User: The target is a PIN family toxin component of a toxin-antitoxin system from Myxococcota.

Target sequence: MLVVLDTSVLVAAWRSRLGASFELIRLLRAGRFEIAVSVPLVVEYESALLRNMSPGQRPSHVTAFVDYLCRVAHKQDVFFLWRPVLNDPNDDMVVELAMASRASAIITHNLRDFVPAAGLGVRVLAPAQFLLHLQGR

Starting binder sequence: SEAEKRFKEVAEFKIDLLAILAPDTDPESVEALAEEFVEDMEEEFLGLGISEESLEEFKERLEEVLNQ

The predicted pose of the binder on its target:
């Protein structure tokens, strides 16, 4: 199953190993699902994680993790710019990536920000909802 | 203690992160990251009453990850 992880998922995983978002990273590592990325999304991942580091974390830790995501992800070029209901360019690039990669869902902690994506036929799930889906298999 | 509790939390995150990265990262880069993690813990917790046993256990757990 191919999904797009919104940046909020990575920020949450980076803050707590005990939550659903970090568990999804373990399951990604275990091969239980796949992710798609684009260049703009990777840039946002790194920027957001650097802004949201906890004490005891270094920029090199963020870089290593983002490099890992790039190595395991499906790398999707995005040349088609859909603007379904645009309030935030960072959310737009997640939707555009999901459509271009034919991802099954967007995973996000900010479900309300992605309501317009449902009108384009893109499912939007919280990390806990996606985790339950993976466990039901 | 509060310092020991924080040590454990930071240590567990670093161990889990190394385990995620190790299989898909070249061995030299993973080993360098593990060494950096040890240095981080030594620096952050210097003089805070963390036992040498706790730090040695952390090092052993990182080695276990590197050997998987």
């Amino acid at each position: 199953m191919l999904v797009v992880l919104d940046t909020s998922v990575l920020v949450a995983a980076w803050r707590s190993r005990l939550g659903a978002s970090f568990e999804l990273i373990r399951l990604l590592r275990a091969g239980r699902f796949e992710i798609a990325v684009s260049v703009p999304l990777v840039v946002e991942y790194e920027s957001a994680l650097l802004r949201n580091m906890s004490p005891g974390q270094r920029p090199s830790h963020v870089t290593a993790f983002v490099d890992y995501l790039c190595r395991v992800a499906h790398k999707q070029d995005v040349f088609f710019l859909w603007r379904p209901v645009l309030n935030d360019p960072n959310d737009d690039m997640v939707v555009e990536l999901a459509m271009a990669s034919r991802a099954s869902a967007i995973i996000t902690h900010n479900l309300r920000d992605f309501v317009p994506a449902a009108g384009l036929g893109v499912r939007v799930l919280a990390p806990a909802q996606f985790l339950l889906h993976l466990q039901g298999r | 203690s509060e310092a020991e509790k924080r040590f454990k939390e930071v240590a567990e995150f670093k161990i889990d992160l190394l385990a995620i990265l190790a299989p898909d990262t070249d061995p030299e880069s993973v080993e360098a990251l593990a060494e950096e993690f040890v240095e981080d813990m030594e620096e952050e917790f210097l003089g805070l009453g963390i036992s040498e046993e706790s730090l040695e256990e952390f090092k052993e757990r990182l080695e276990e990850v590197l050997n998987q």

Reply: All structures and binding outcomes here are computed predictions, not measurements.

User: In the first trial, is F13N predicted to weaken or strengthen the binder's grip?

Reply: It weakens the predicted grip. F13, on the binder's first helix, packs against the target's W14, R17 and F22. With asparagine the model finds no reliable pose, suggesting that a small polar side chain cannot replace that greasy contact.

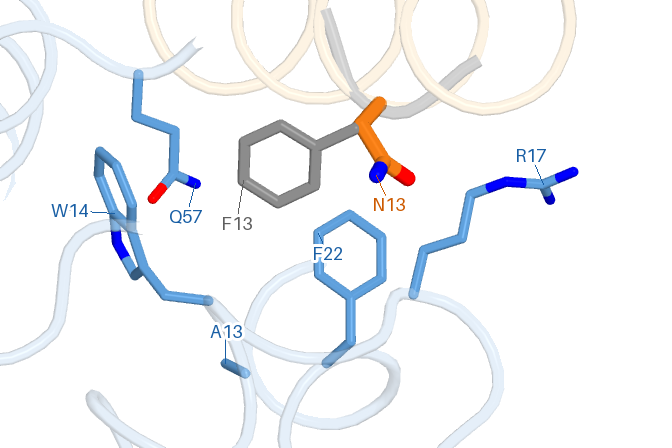
F13N beside target W14, R17 and F22, with the old side chain gray, the new one orange and target residues blue. In every panel, a dashed line is a polar contact in that particular model; a bond that most other predictions lack is treated as absent in the text.

User: What does L33F+D40M do to predicted complex formation?

Reply: Complex formation is predicted to be disfavoured, and the placement becomes uncertain. On the second helix, L33 only grazes target H61 and A64, while D40 forms a salt bridge with R58 and a hydrogen bond to H61. Methionine cannot replace those polar links, though either change could be responsible.

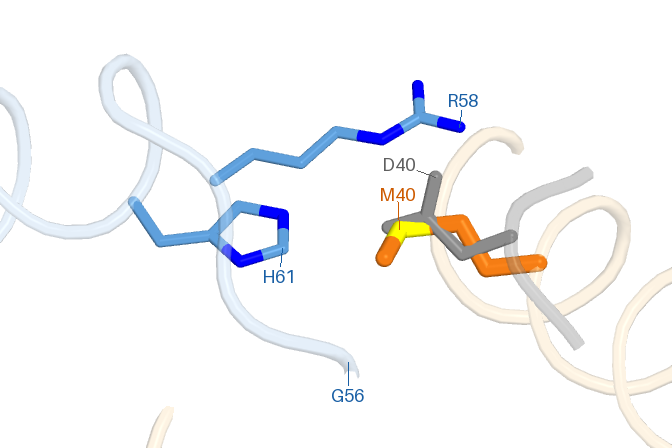
D40M with target G56, R58 and H61.

User: Should K14R+E44A bind worse than the running best, still the starting design?

Reply: No, it is predicted to bind far better, and both changes carry forward. The binder's R14 keeps lysine's hydrogen bond to the target's G56 backbone and adds one to H61, despite lying near the positive R58. E44 hardly reaches G56, and alanine makes no lasting contact. Binder V10 and F13 gain packing on target G56 and Q57, while F37 and D40 lose contact with H61. Arginine's branched tip may help, but neither change is tried alone.

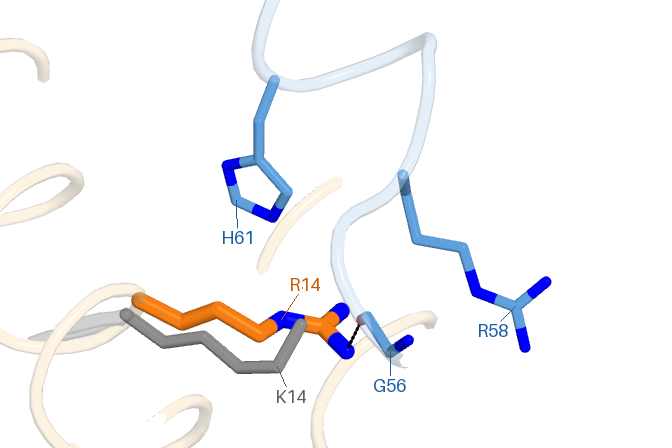
K14R with target G56, R58 and H61.

User: Does L17N loosen or tighten the modelled grip?

Reply: It loosens it greatly in the model. The binder's L17, on the first helix, rests against target W14 and H61. Asparagine merely brushes these and the nearby F22 and F65, and binder L21 loses its packing on F65. This aromatic patch probably needs a nonpolar partner.

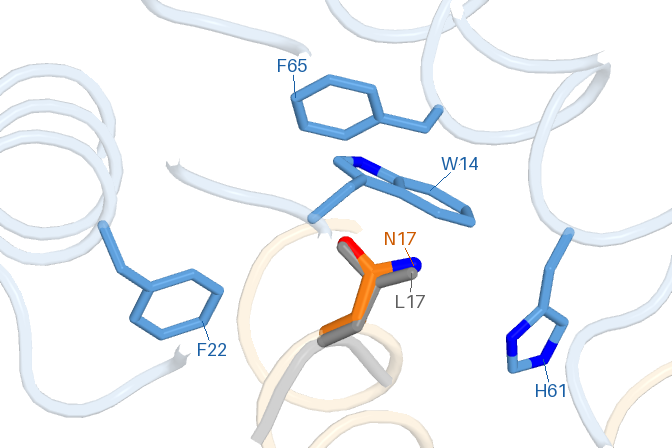
L17N with target W14, F22, H61 and F65.

User: What is the prediction for V10R+L17F?

Reply: Complex formation is predicted to be strongly disfavoured. Binder position 10 shifts from target G56 to P55. F17 keeps leucine's partners and adds target F65, but the salt bridge between binder E36 and target R58 disappears. The larger side chains may displace the binder, although their effects cannot be separated.

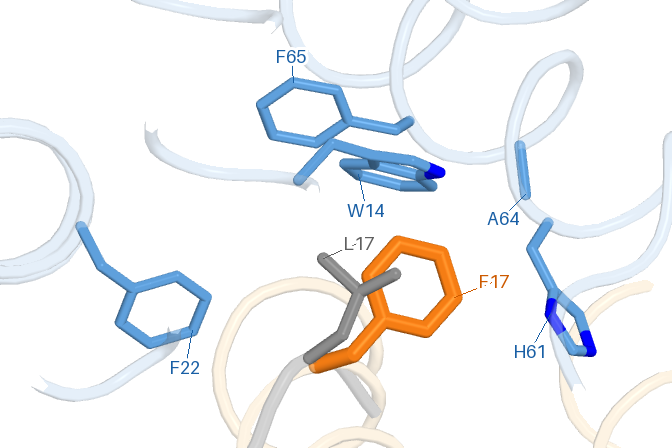
L17F with target W14, H61 and F65.

User: Is L17F+D24Y expected to bind worse than the running best?

Reply: Yes, far worse in the prediction, with no dependable pose. D24, ending the binder's first helix, pairs with target R29, packs on Y68 and hydrogen-bonds to R71 through the backbone. Tyrosine removes the charge that suits R29, but L17F may also contribute.

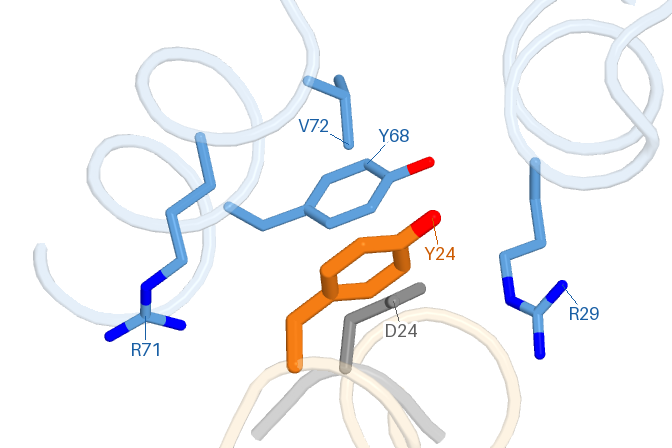
D24Y with target R29, Y68, R71 and V72.

User: Does F13K weaken or strengthen the predicted hold?

Reply: It weakens it sharply, leaving the modelled position unresolved. In the running best, F13 lies against target W14, F22 and Q57. Lysine brings a positive charge to this largely aromatic surface, near target R17. Together with F13N, this suggests a need for a hydrophobic side chain.

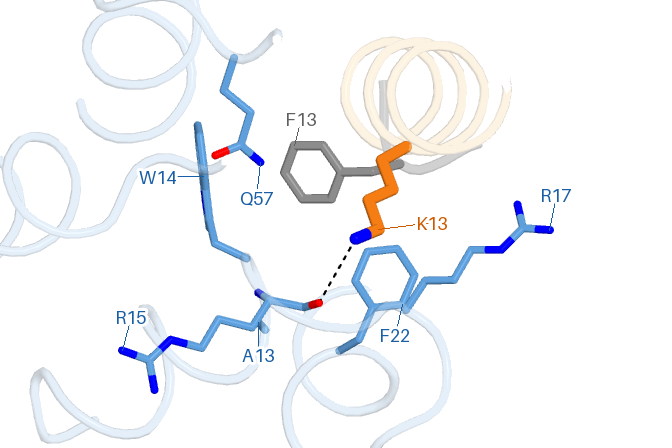
F13K with target W14, R17, F22 and Q57.

User: How does L17R+L21F affect complex formation in the model?

Reply: It is predicted to be heavily disfavoured, and no convincing arrangement emerges. The binder's L17 covers target W14 and H61, and L21, a helical turn along, covers A64, F65 and Y68. A buried charge, a crowding ring or both could explain the loss.

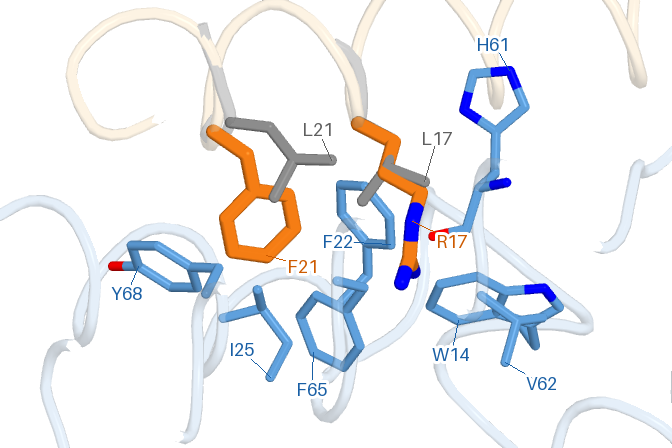
L17R+L21F laid onto the earlier design's pose, with target W14, H61, F65 and Y68.

User: Should L17Y bind worse than the running best?

Reply: Yes, it is expected to bind much worse, and the model cannot place it reliably. Tyrosine substitutes a bulky ring and a hydroxyl for leucine's compact contact with target W14 and H61. The site seems to constrain size as well as polarity.

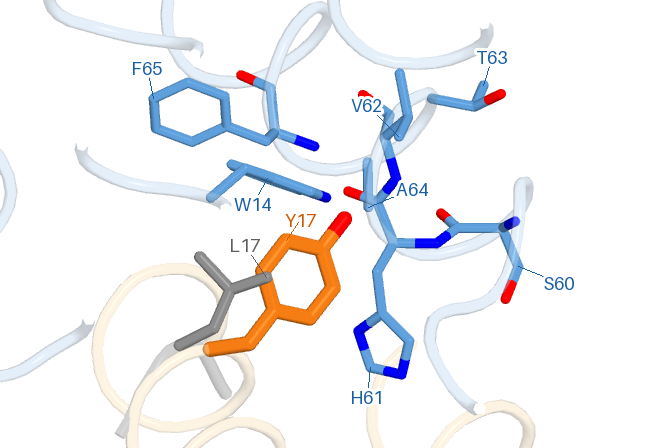
L17Y laid onto the earlier design's pose, with target W14, H61 and F65.

User: Is the computed grip weaker or stronger with F13L?

Reply: Neither, it is essentially unchanged in the prediction, so F13 stays. Leucine retains target W14 and F22 and trades Q57 for R15 and R17, while binder L17 shifts from H61 to F22. Hydrophobic packing apparently suffices here without a ring.

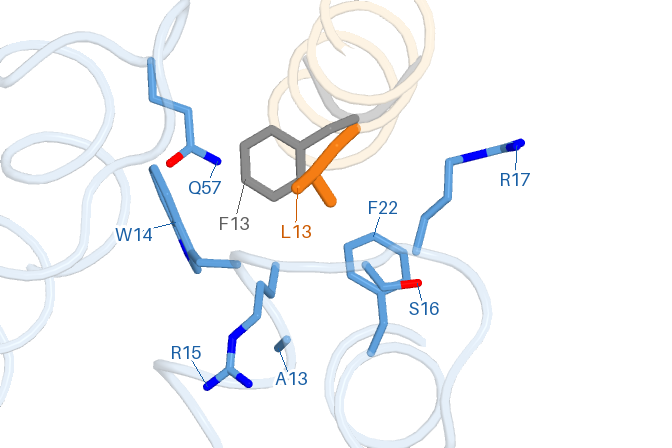
F13L with target W14, R15, R17 and F22.

User: What outcome is predicted for V10W+E36W?

Reply: Complex formation is predicted to be strongly disfavoured, with no trustworthy pose. The binder's V10 sits against target G56, where there may be little room. Its E36, on the second helix, forms a salt bridge with target R58 and a hydrogen bond to S60. Crowding and the lost charge are both plausible causes.

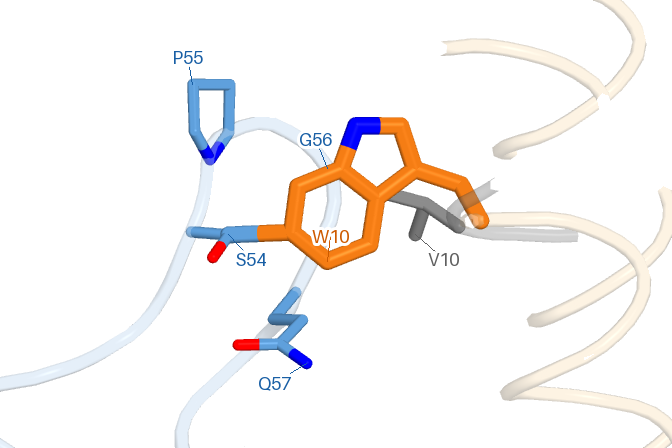
V10W with target P55, G56 and Q57.

User: Would I20S+D24A be expected to bind worse than the running best?

Reply: Yes, predicted binding is far worse and the placement doubtful. I20, on the binder's first helix, nestles among target F22, I25, R26 and R29. Serine offers much less nonpolar surface, and alanine cannot keep D24's salt bridge to R29. Either loss could matter.

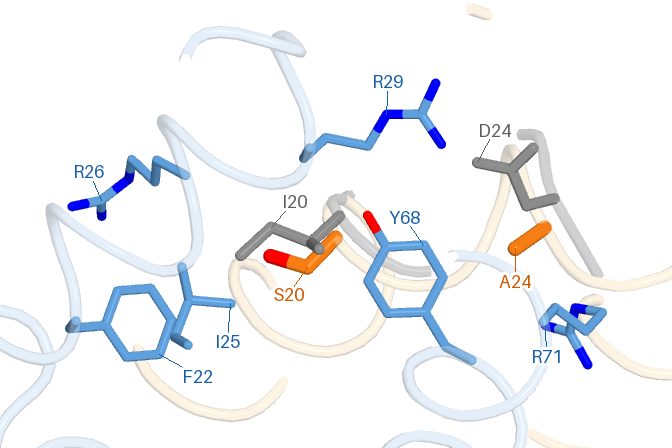
I20S+D24A laid onto the earlier design's pose, with target F22, I25, R26, R29 and Y68.

User: Does V10F weaken or strengthen the modelled grip?

Reply: It weakens it greatly, and the model settles on no clear pose. Valine on the binder's first helix fits against G56 in a target loop. Since the variants carrying arginine or tryptophan there also lose, limited space is a reasonable inference.

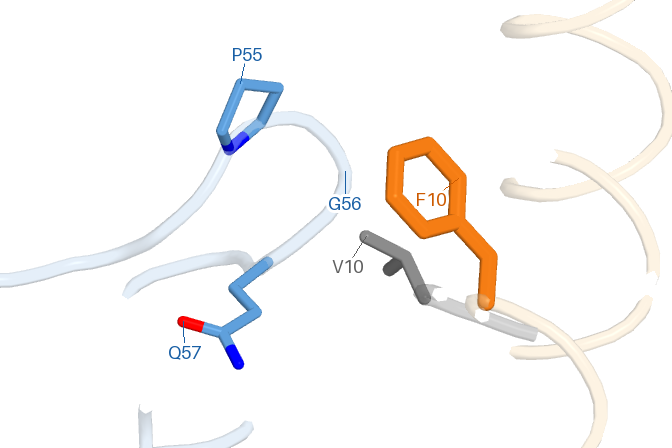
V10F with target P55, G56 and Q57.

User: What does the model predict for E12Q+I20F?

Reply: Complex formation is predicted to be much less favourable, and the pose is uncertain. Glutamine removes the charge behind binder E12's salt bridge to target R17. Phenylalanine may be too large for I20's place beside target F22 and I25. The trial cannot distinguish these explanations.

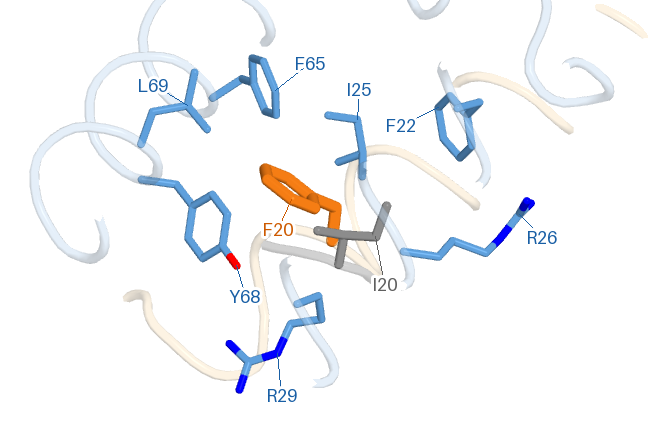
I20F laid onto the earlier design's pose, with target F22, I25, R26 and R29.

User: Should L21A bind worse than the running best?

Reply: Yes, far worse according to the model. The binder's L21 packs against target A64, F65 and Y68, whereas alanine only skims A64 and Y68. The hydrogen bond from binder T25 to target R71 also goes. Alanine probably leaves this hydrophobic site underfilled.

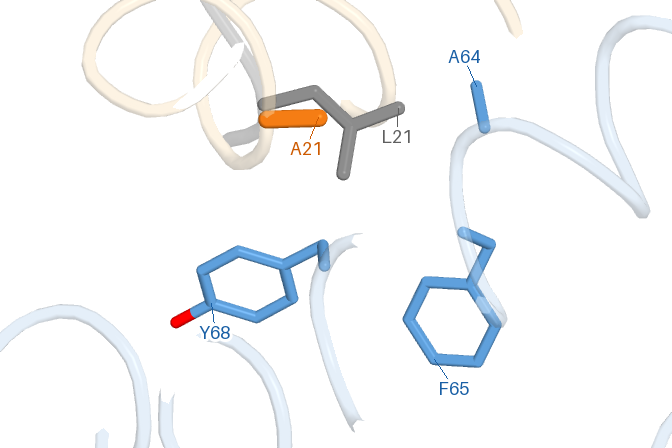
L21A with target A64, F65 and Y68.

User: Is F13W+T25L predicted to weaken or strengthen the grip?

Reply: It strengthens the predicted grip, and the pair joins the running best. W13 keeps target W14, F22 and Q57, adds R17 and H61, and hydrogen-bonds to the target's A13 backbone. In the binder's loop, L25 gives up threonine's hydrogen bond to R71 and only lightly meets target A64 and D67. Tryptophan's broad ring and NH group offer a likely explanation, though no variant isolates it.

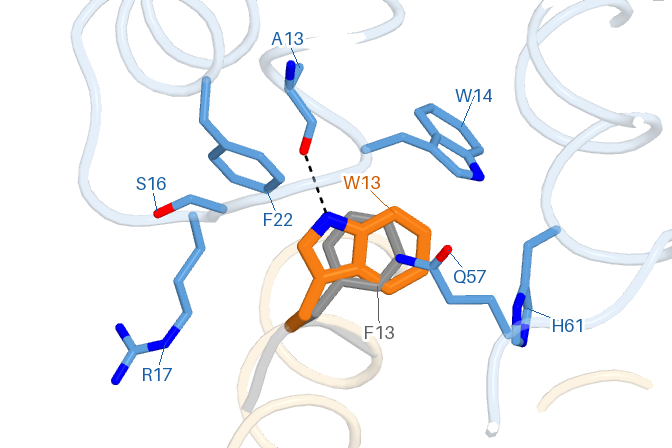
F13W with target A13, W14, R17, F22, Q57 and H61.

User: What is the predicted effect of L21I on complex formation?

Reply: Complex formation is predicted to be favoured, so the change is kept. Isoleucine touches the same target residues, A64, F65 and Y68, so its own contacts do not explain the gain. Elsewhere, binder L25 now packs on target Y68, L33 packs on A64, and D26 forms a salt bridge with R71. The different branching may subtly reseat the binder.

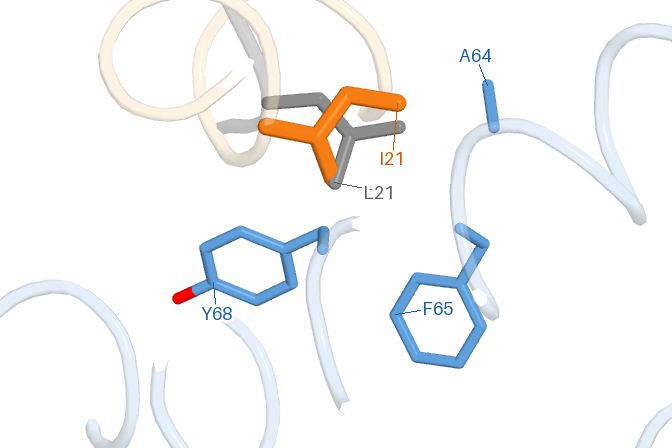
L21I with target A64, F65 and Y68.

User: Which design is best overall?

Reply: The one combining F13W+K14R+L21I+T25L+E44A. It is predicted to bind far better than the start, with a confidently modelled interface.

Final binder sequence: SEAEKRFKEVAEWRIDLLAIIAPDLDPESVEALAEEFVEDMEEAFLGLGISEESLEEFKERLEEVLNQ

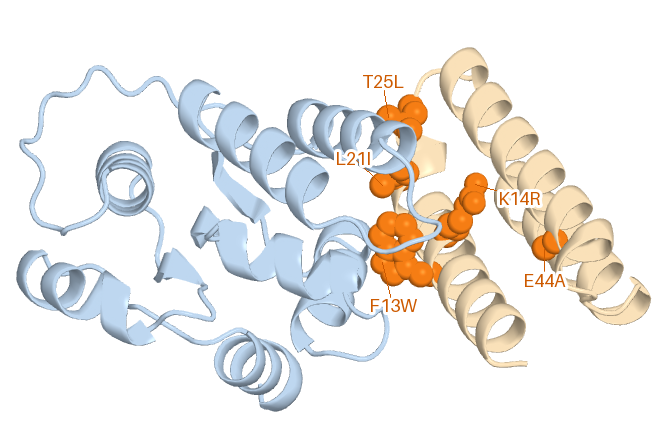
The final complex, with the target pale blue, the binder pale orange and side chains that differ from the start as orange spheres.

User: What does this target want from a binder?

Reply: The predictions favour a closely fitted hydrophobic stripe along the binder's first helix. Position 13 needs a sizeable hydrophobic side chain against target W14 and F22, with tryptophan in the best design. Leucine suits 17, against W14 and F65, and isoleucine suits 21, against A64, F65 and Y68. The best design also keeps a compact V10 against target G56, and I20 against F22 and I25.

Around that stripe, its acidic residues meet target arginines: E12 with R17, D16 with R17 and R26, D24 with R29, D26 with R71, and E36 and D40 with R58. Binder R14 hydrogen-bonds to target H61. Support for these polar contacts and for I20 is less direct, since they are changed only in pairs or not at all.

The predictions argue against asparagine or lysine at 13, polar or aromatic replacements at 17, bulk at 10, and alanine at 21.